Student: A phenylalanine on the target, a probable transposase from Leptospirillum sp. Group II, sits among several side chains of a 67-residue minibinder. What surrounds it?

Target: MNPRDFKELRRSTQDLTPQQRHILAEDLQDATQTENPVLAQIDRAFSEHPRCPHCQDEHVAKWGRVKGLQRYRCEACRRQFTPLTNTPLSGLRKREKWGAYLEAMEDGLSVRKAAQRIGVNHKTTFLWRHRFS

Starting binder: QFFSSSSSEDVRLFLRIARLFSFQARREAKKGKSKKRQKKVEYYRYMAEITLDLAEERARREAEARQ

Modelled complex:
Amino acid sequence: MNPRDFKELRRSTQDLTPQQRHILAEDLQDATQTENPVLAQIDRAFSEHPRCPHCQDEHVAKWGRVKGLQRYRCEACRRQFTPLTNTPLSGLRKREKWGAYLEAMEDGLSVRKAAQRIGVNHKTTFLWRHRFS
Amino acid sequence: QFFSSSSSEDVRLFLRIARLFSFQARREAKKGKSKKRQKKVEYYRYMAEITLDLAEERARREAEARQ
Repeated sequence: MNPRDFKELRRSTQDLTPQQRHILAEDLQDATQTENPVLAQIDRAFSEHPRCPHCQDEHVAKWGRVKGLQRYRCEACRRQFTPLTNTPLSGLRKREKWGAYLEAMEDGLSVRKAAQRIGVNHKTTFLWRHRFS
Repeated sequence: QFFSSSSSEDVRLFLRIARLFSFQARREAKKGKSKKRQKKVEYYRYMAEITLDLAEERARREAEARQ
């Protein structure tokens, strides 16, 4: 869509009813990758019995969200965390590529061969290797 | 929707993640027995368990769907 048509579309959304805005918001969420399905599944499983990665206490409170994950604060040690804190996956970008990279590591591929298989720059696979080694 | 043919890929992905966390737990345990290190080992084992449970739940749903 060209910029002029997009600007006109944005202007039109101001005339929507609350119900129409809700429907449109749901459609846009479905059309985008603002939610990583892997992260969402980890998030749900972790939330059933959350545990602090720092002290293992189970008395934790939800404390906002960060980068597609539920953030928590531990009531015992008062530190903040996500399900992936203190793991090699914490903060790792290109999450949609994790499966391909983990497979390449298990197959013993070099940084450059892994990058070729996955379709990313070999600098990216070099950083991932550092995280998982 | 978003989830076309991803279910078998999800099972394999969660199995690989569970193996990653299991590997990290074993590697951390070999480094020593301090209380801080032991807590890290326990967390990796916990994370391996929840990701393995995700993989098993997904595989069970796929098996049921084929019947």

Tutor: That is target F46, covered by Y43, Y46, M47 and I50 of the binder's second helix. The first helix lies across target V38, L89 and W98 and reaches the acidic E103 and E106. All structures and outcomes here are a prediction model's plausible guesses, not measurements. Each variant is made from the best design so far, the parent.

Student: Binder F21, in the first helix, rests on target T87 and L89. What does F21V do?

Tutor: It scores far below the parent, with no reliable pose. Valine is still hydrophobic, but probably too short to reach this target loop.

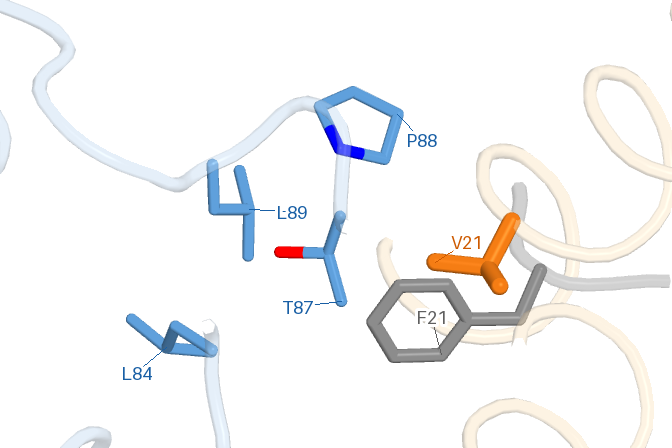
F21V near target L84, T87, P88 and L89, with the old side chain gray, the new one orange and target residues blue. Each close-up shows one of several predicted models, with close polar atoms joined by dashes; only those that persist from model to model count as bonds in the text.

Student: What about I50T, where the isoleucine leans on target F46?

Tutor: The calculation strongly disfavors it and cannot place the binder with confidence. Threonine keeps the branched shape, but its hydroxyl is probably costly to bury against a phenyl ring.

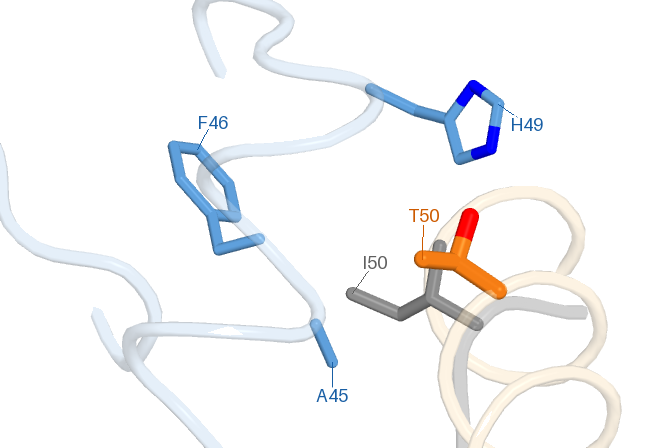
I50T beside target A45, F46 and H49.

Student: I17K+F21N changes two first-helix residues that share target L89, with F21 also touching T87. How does it fare?

Tutor: It is a much poorer predicted binder, and its placement is uncertain. A charge and an amide likely suit that leucine badly, though their effects cannot be separated.

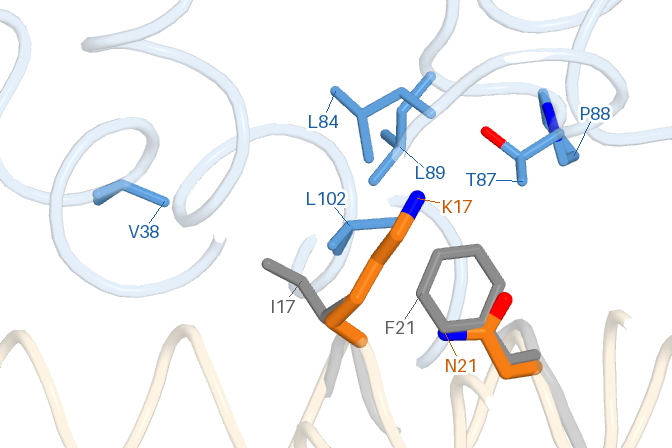
I17K+F21N laid onto the parent's pose, near target V38, T87, L89 and L102.

Student: Further along that helix, Q24 touches target P88 and R27 grazes target S133. And Q24L+R27L?

Tutor: It scores about level with the parent, which stays. Binder L24 keeps the proline contact, L27 has no steady partner, and the pose shifts. Binder L13 and I17 gain target L102, binder L20 trades target F132 for M105, and binder R16 loses its salt bridge to target E103. Gains and losses may cancel.

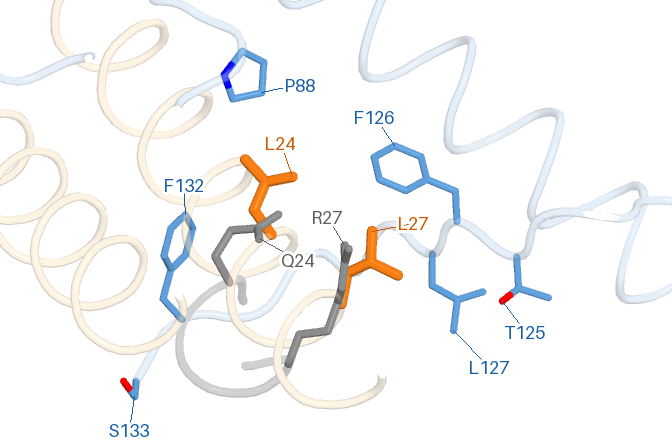
Q24L+R27L near target P88, F132 and S133.

Student: What happens with F21E, replacing the ring on target T87 and L89?

Tutor: This variant scores far below the parent and yields no trustworthy pose. A carboxylate would presumably have to shed water there without a compensating charge.

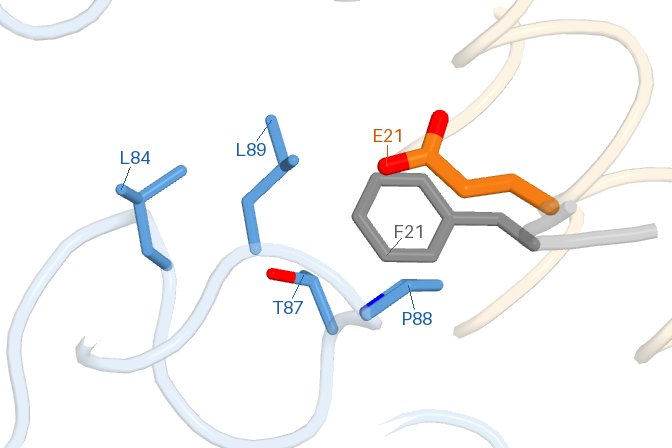
F21E beside target L84, T87, P88 and L89.

Student: Binder R16 lies against target L102 and forms salt bridges with E103 and E106, while binder I17 touches target L89. What of R16I+I17V?

Tutor: It is heavily disfavored by the calculation, and no dependable complex emerges. Isoleucine cannot pair with the glutamates, and valine shortens the neighboring side chain. Either or both could be responsible.

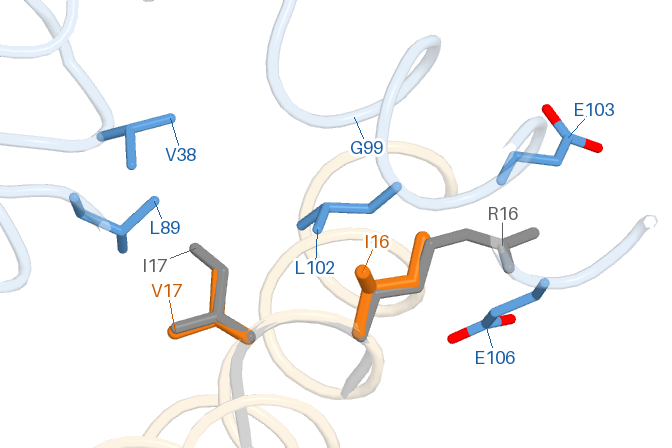
R16I+I17V laid onto the parent's pose, near target L89, L102, E103 and E106.

Student: And Q24L alone, at the contact with target P88?

Tutor: It scores above the parent and takes its place. Leucine still touches P88, and probably suits the proline's nonpolar ring better than an amide does. Binder R27 now hydrogen-bonds to the backbone of target F132, and binder M47 reaches target P83. Binder R16 gains target G99 but loses its bridge to E106. Since Q24L+R27L only draws level with the start, the arginine at 27 appears worth keeping.

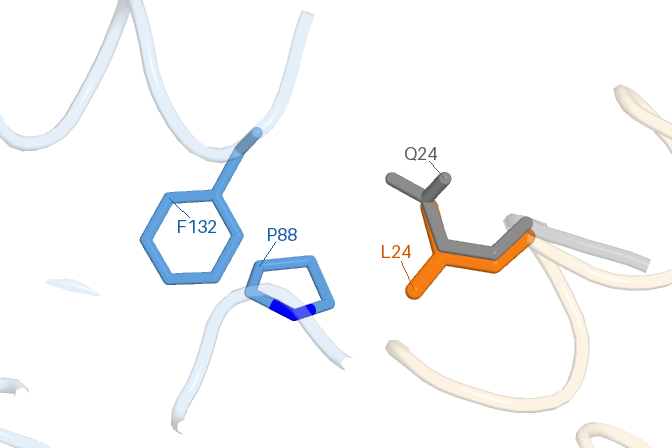
Q24L beside target P88 and F132.

Student: Binder V11, in the first helix, has no steady target contact, and Y44, in the second, hydrogen-bonds to the backbone of target N86. How does V11T+Y44F do?

Tutor: It is a better predicted binder, and both edits carry forward. Binder F44 gives up the hydrogen bond and rests on target T87, while binder T11 still has no partner. Binder R16 leaves target G99 and regains E106, and binder E57 loses a salt bridge to target R44. The hydroxyl seems dispensable, but neither edit can take sole credit.

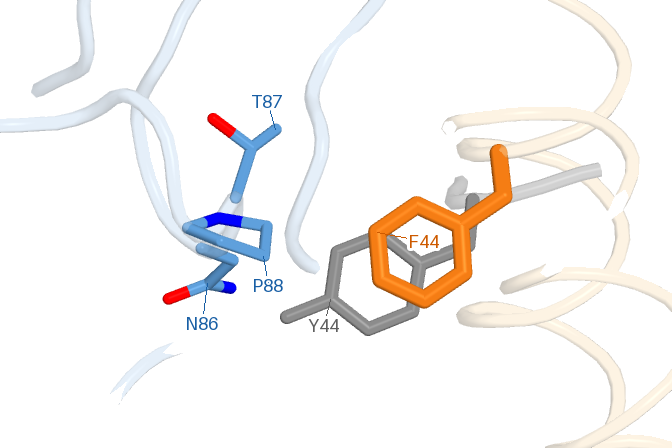
Y44F beside target N86, T87 and P88.

Student: In the second helix, K39 lies against target C55 and Q56, with a backbone hydrogen bond to the latter, and K40 brushes target N86. What about K39N+K40A?

Tutor: That scores far below the parent, leaving the binder's position unresolved. Shorter side chains might lose packing against this loop, and the pair also removes two positive charges.

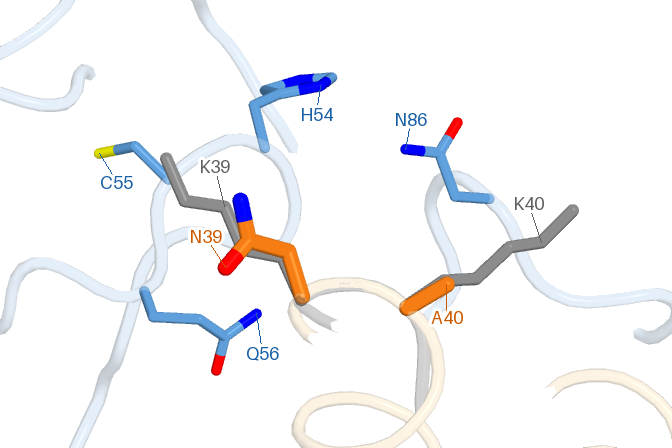
K39N+K40A laid onto the parent's pose, near target H54, C55, Q56 and N86.

Student: R16Y+E42F replaces the arginine paired with target E103 and E106, plus a second-helix glutamate that hardly reaches target Q56. The result?

Tutor: It is a much poorer predicted binder. Binder Y16 retains the contact with target L102 but neither salt bridge, and binder F42 settles on target R51 and Q56. Binder L20 and K39 lose target L102 and C55, respectively. The added aromatic packing probably fails to make up for the lost charge pairing.

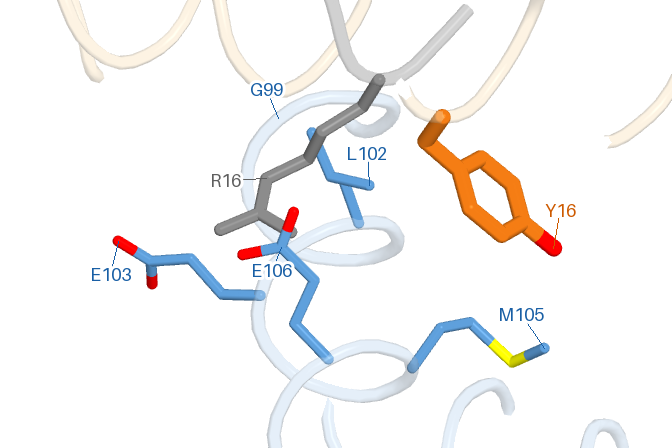
R16Y among target G99, L102, E103, M105 and E106.

Student: Binder D10, in the first helix, forms a salt bridge with target R95. Binder Y43 nestles among target F46, C52, P53 and Q56 and hydrogen-bonds to the P83 backbone. What does D10L+Y43W do?

Tutor: The calculation disfavors it by a wide margin. Binder L10 only skims target P37, V38 and Q41. Binder W43 keeps much of the packing, exchanging target Q56 for R51, but lacks the hydrogen bond. Binder E57 regains target R44, yet other contacts go, including binder F21 on target L89. Each edit removes a polar interaction, which plausibly outweighs the added nonpolar surface.

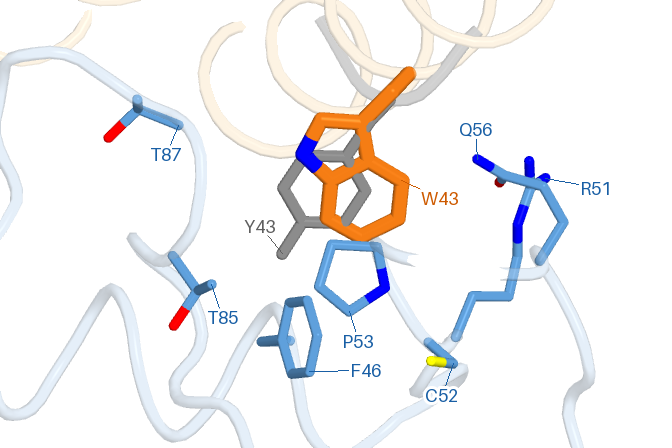
Y43W among target F46, R51, C52, P53 and Q56.

Student: Binder L13 sits among target V38, R95 and W98. Binder Y46 touches target F46 and R51 and hydrogen-bonds to the H49 backbone. And L13Y+Y46R?

Tutor: It scores far below the parent, without a convincing pose. Tyrosine may crowd the leucine's niche, or arginine may be a poor substitute for the ring beside target F46.

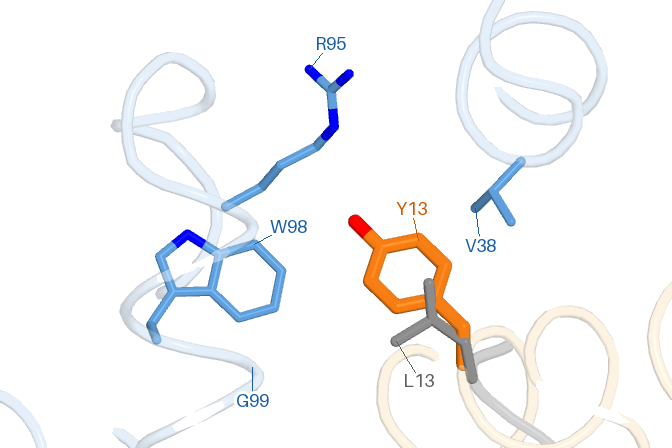
L13Y among target V38, R95, W98 and G99.

Student: S6D+I50L changes a loop serine with no steady contact and the isoleucine on target F46. How does that come out?

Tutor: It is favored by the calculation and becomes the parent. Binder L50 covers target A45 as well as F46, while binder D6 stays free. Binder L13 gains target L102, and binder R16 and R58 hydrogen-bond to the target's G99 backbone and Q41, respectively. Leucine branches further from the backbone and suits helices, so it may fit better, although the aspartate could contribute too.

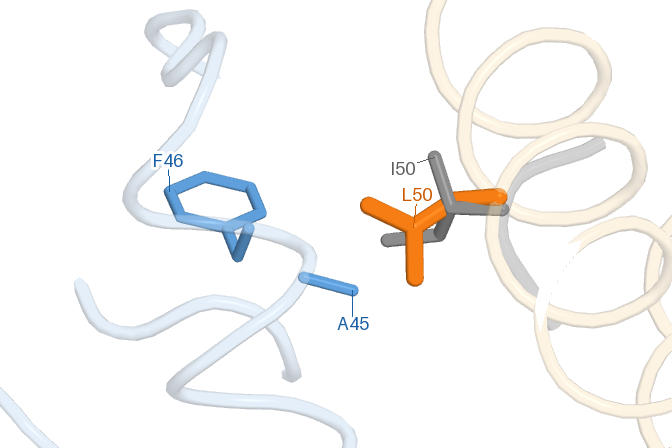
I50L beside target A45 and F46.

Student: Neither E28 in the first helix nor K36 in the second holds a target contact. Does E28Q+K36R matter?

Tutor: It scores below the parent. Neither new side chain engages the target, yet binder L13 loses target R95 and L102. The local contacts do not explain why.

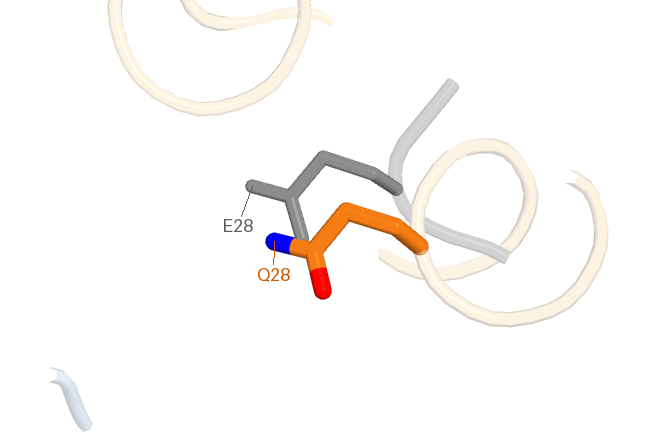
E28Q, with no target residue close enough to be drawn.

Student: Binder L15, in the first helix, also lacks a steady partner. What about L15Y?

Tutor: The calculation has no clear preference, so the parent stays. Tyrosine makes no lasting contact either, suggesting that this position lies outside the interface.

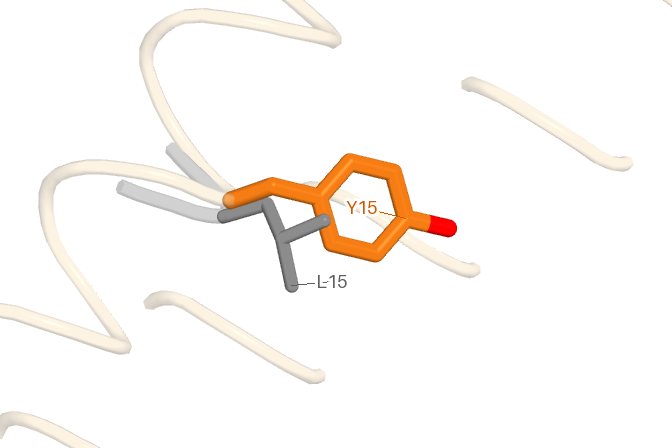
L15Y, with no target residue near enough to show.

Student: L20H+F21E alters two neighbors on target L89, the second also touching T87. How does it do?

Tutor: It is a far poorer predicted binder, with no credible placement. Burying polar groups is again the likely cost. F21E alone is strongly disfavored in the starting design, so this says little about histidine at 20.

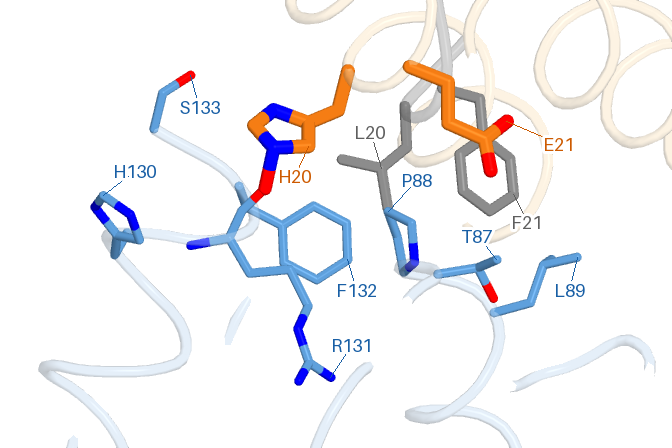
L20H+F21E near target T87, P88, L89 and F132.

Student: Binder R27 and Y43 hydrogen-bond to the target backbone at F132 and P83, respectively, and the tyrosine ring lies by target F46 and P53. What of R27H+Y43L?

Tutor: It is sharply disfavored by the calculation, and the pose is too uncertain to read. Histidine may lack arginine's reach, and leucine offers neither a ring nor a hydroxyl.

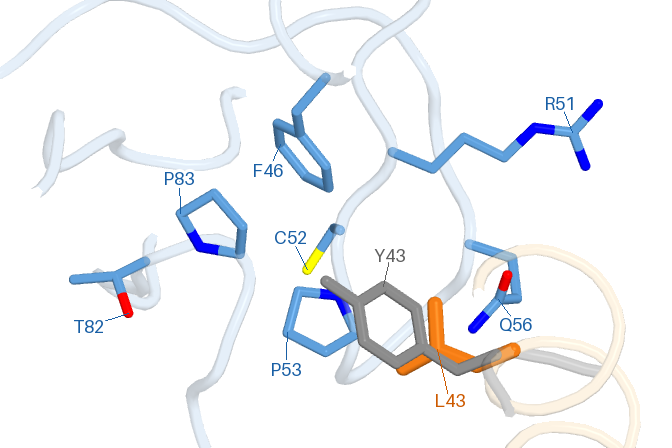
Y43L laid onto the parent's pose, near target F46, C52, P53, Q56 and P83.

Student: F21W+R58L enlarges the ring on target T87 and L89 and replaces a second-helix arginine that hydrogen-bonds to target Q41. What follows?

Tutor: It scores far below the parent. Binder W21 adds target L84, but binder L58 loses target Q41 and the pose shifts. Binder L13 moves from target R95 and W98 to P37 and Q41, and binder D10 loses its salt bridge. The larger ring may displace the helix, or the missing arginine may let it slip.

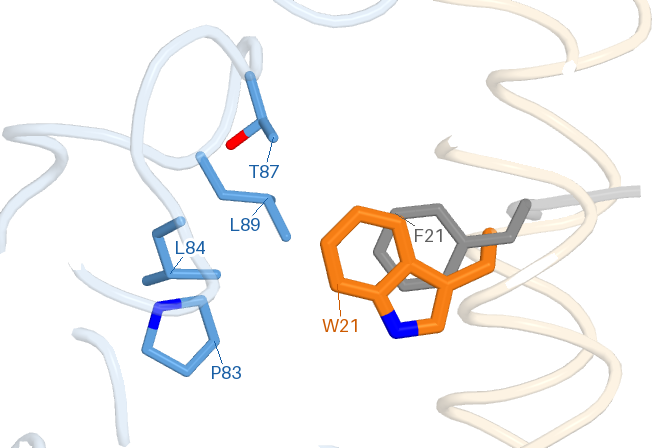
F21W beside target P83, L84, T87 and L89.

Student: In the first helix, E9 just brushes target R95, while I17 rests on target L89 and W98. And E9S+I17Y?

Tutor: That is a much poorer predicted binder. Binder S9 has no steady contact, and Y17 keeps only target L89. Despite small gains elsewhere, binder L13 loses target W98 and L102, and binder D10 parts from target R95. Tyrosine may be too bulky here, though its effect is not isolated.

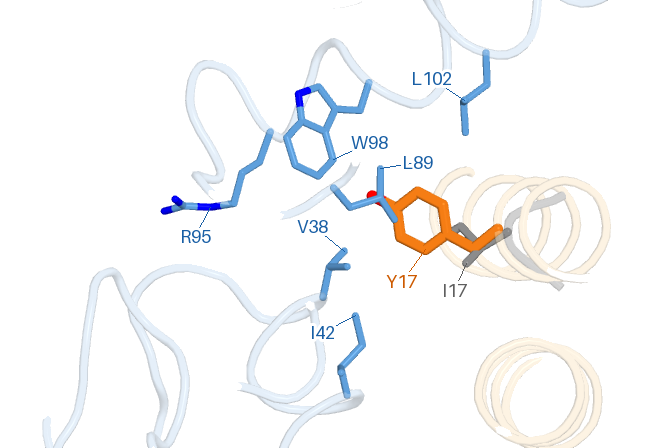
I17Y among target V38, I42, L89, R95, W98 and L102.

Student: Which design is best overall?

Tutor: The one carrying S6D+V11T+Q24L+Y44F+I50L. It scores far above the start, and its interface is confidently predicted.

Final binder: QFFSSDSSEDTRLFLRIARLFSFLARREAKKGKSKKRQKKVEYFRYMAELTLDLAEERARREAEARQ

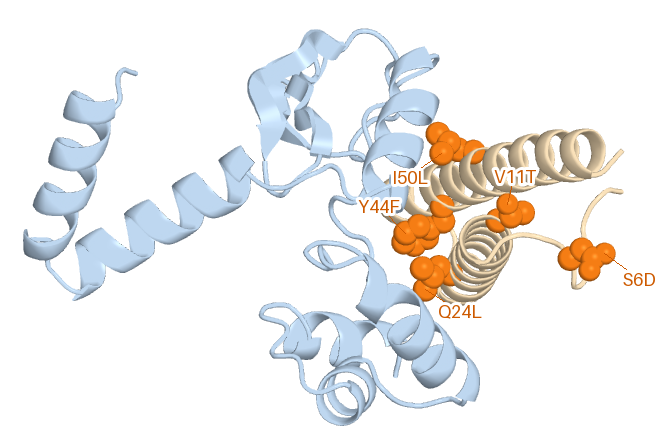
The final complex, with the target pale blue, the binder pale orange and side chains that differ from the start as orange spheres.

Student: So what does this target want from a binder?

Tutor: The predictions favor a closely fitted nonpolar center with polar contacts around it. On the first helix, that means aliphatic L13, I17 and L20 and aromatic F14 and F21 over the target surface around V38, L89 and W98. Leucine at binder 24, against target P88, is the only gain traced to a single edit.

On the second helix, they favor Y43, Y46, M47 and L50 around target F46, with both tyrosines also hydrogen-bonding to the target backbone. Binder F44 covers target T87, and binder L54 lies on target I42 and A45.

Around the edge, they favor keeping binder D10 opposite target R95, R16 opposite target E106, R27 by target F132, K39 by target Q56 and R58 by target Q41. Support for these comes from paired edits, and binder F14, M47 and L54 are never varied.

The clearest things to avoid are a small or acidic side chain at binder 21 and a small polar one at 50. Variants with larger aromatics at binder 13, 17, 21 or 43 are also strongly disfavored, though each carries a second edit. Fit appears to count for more here than bulk.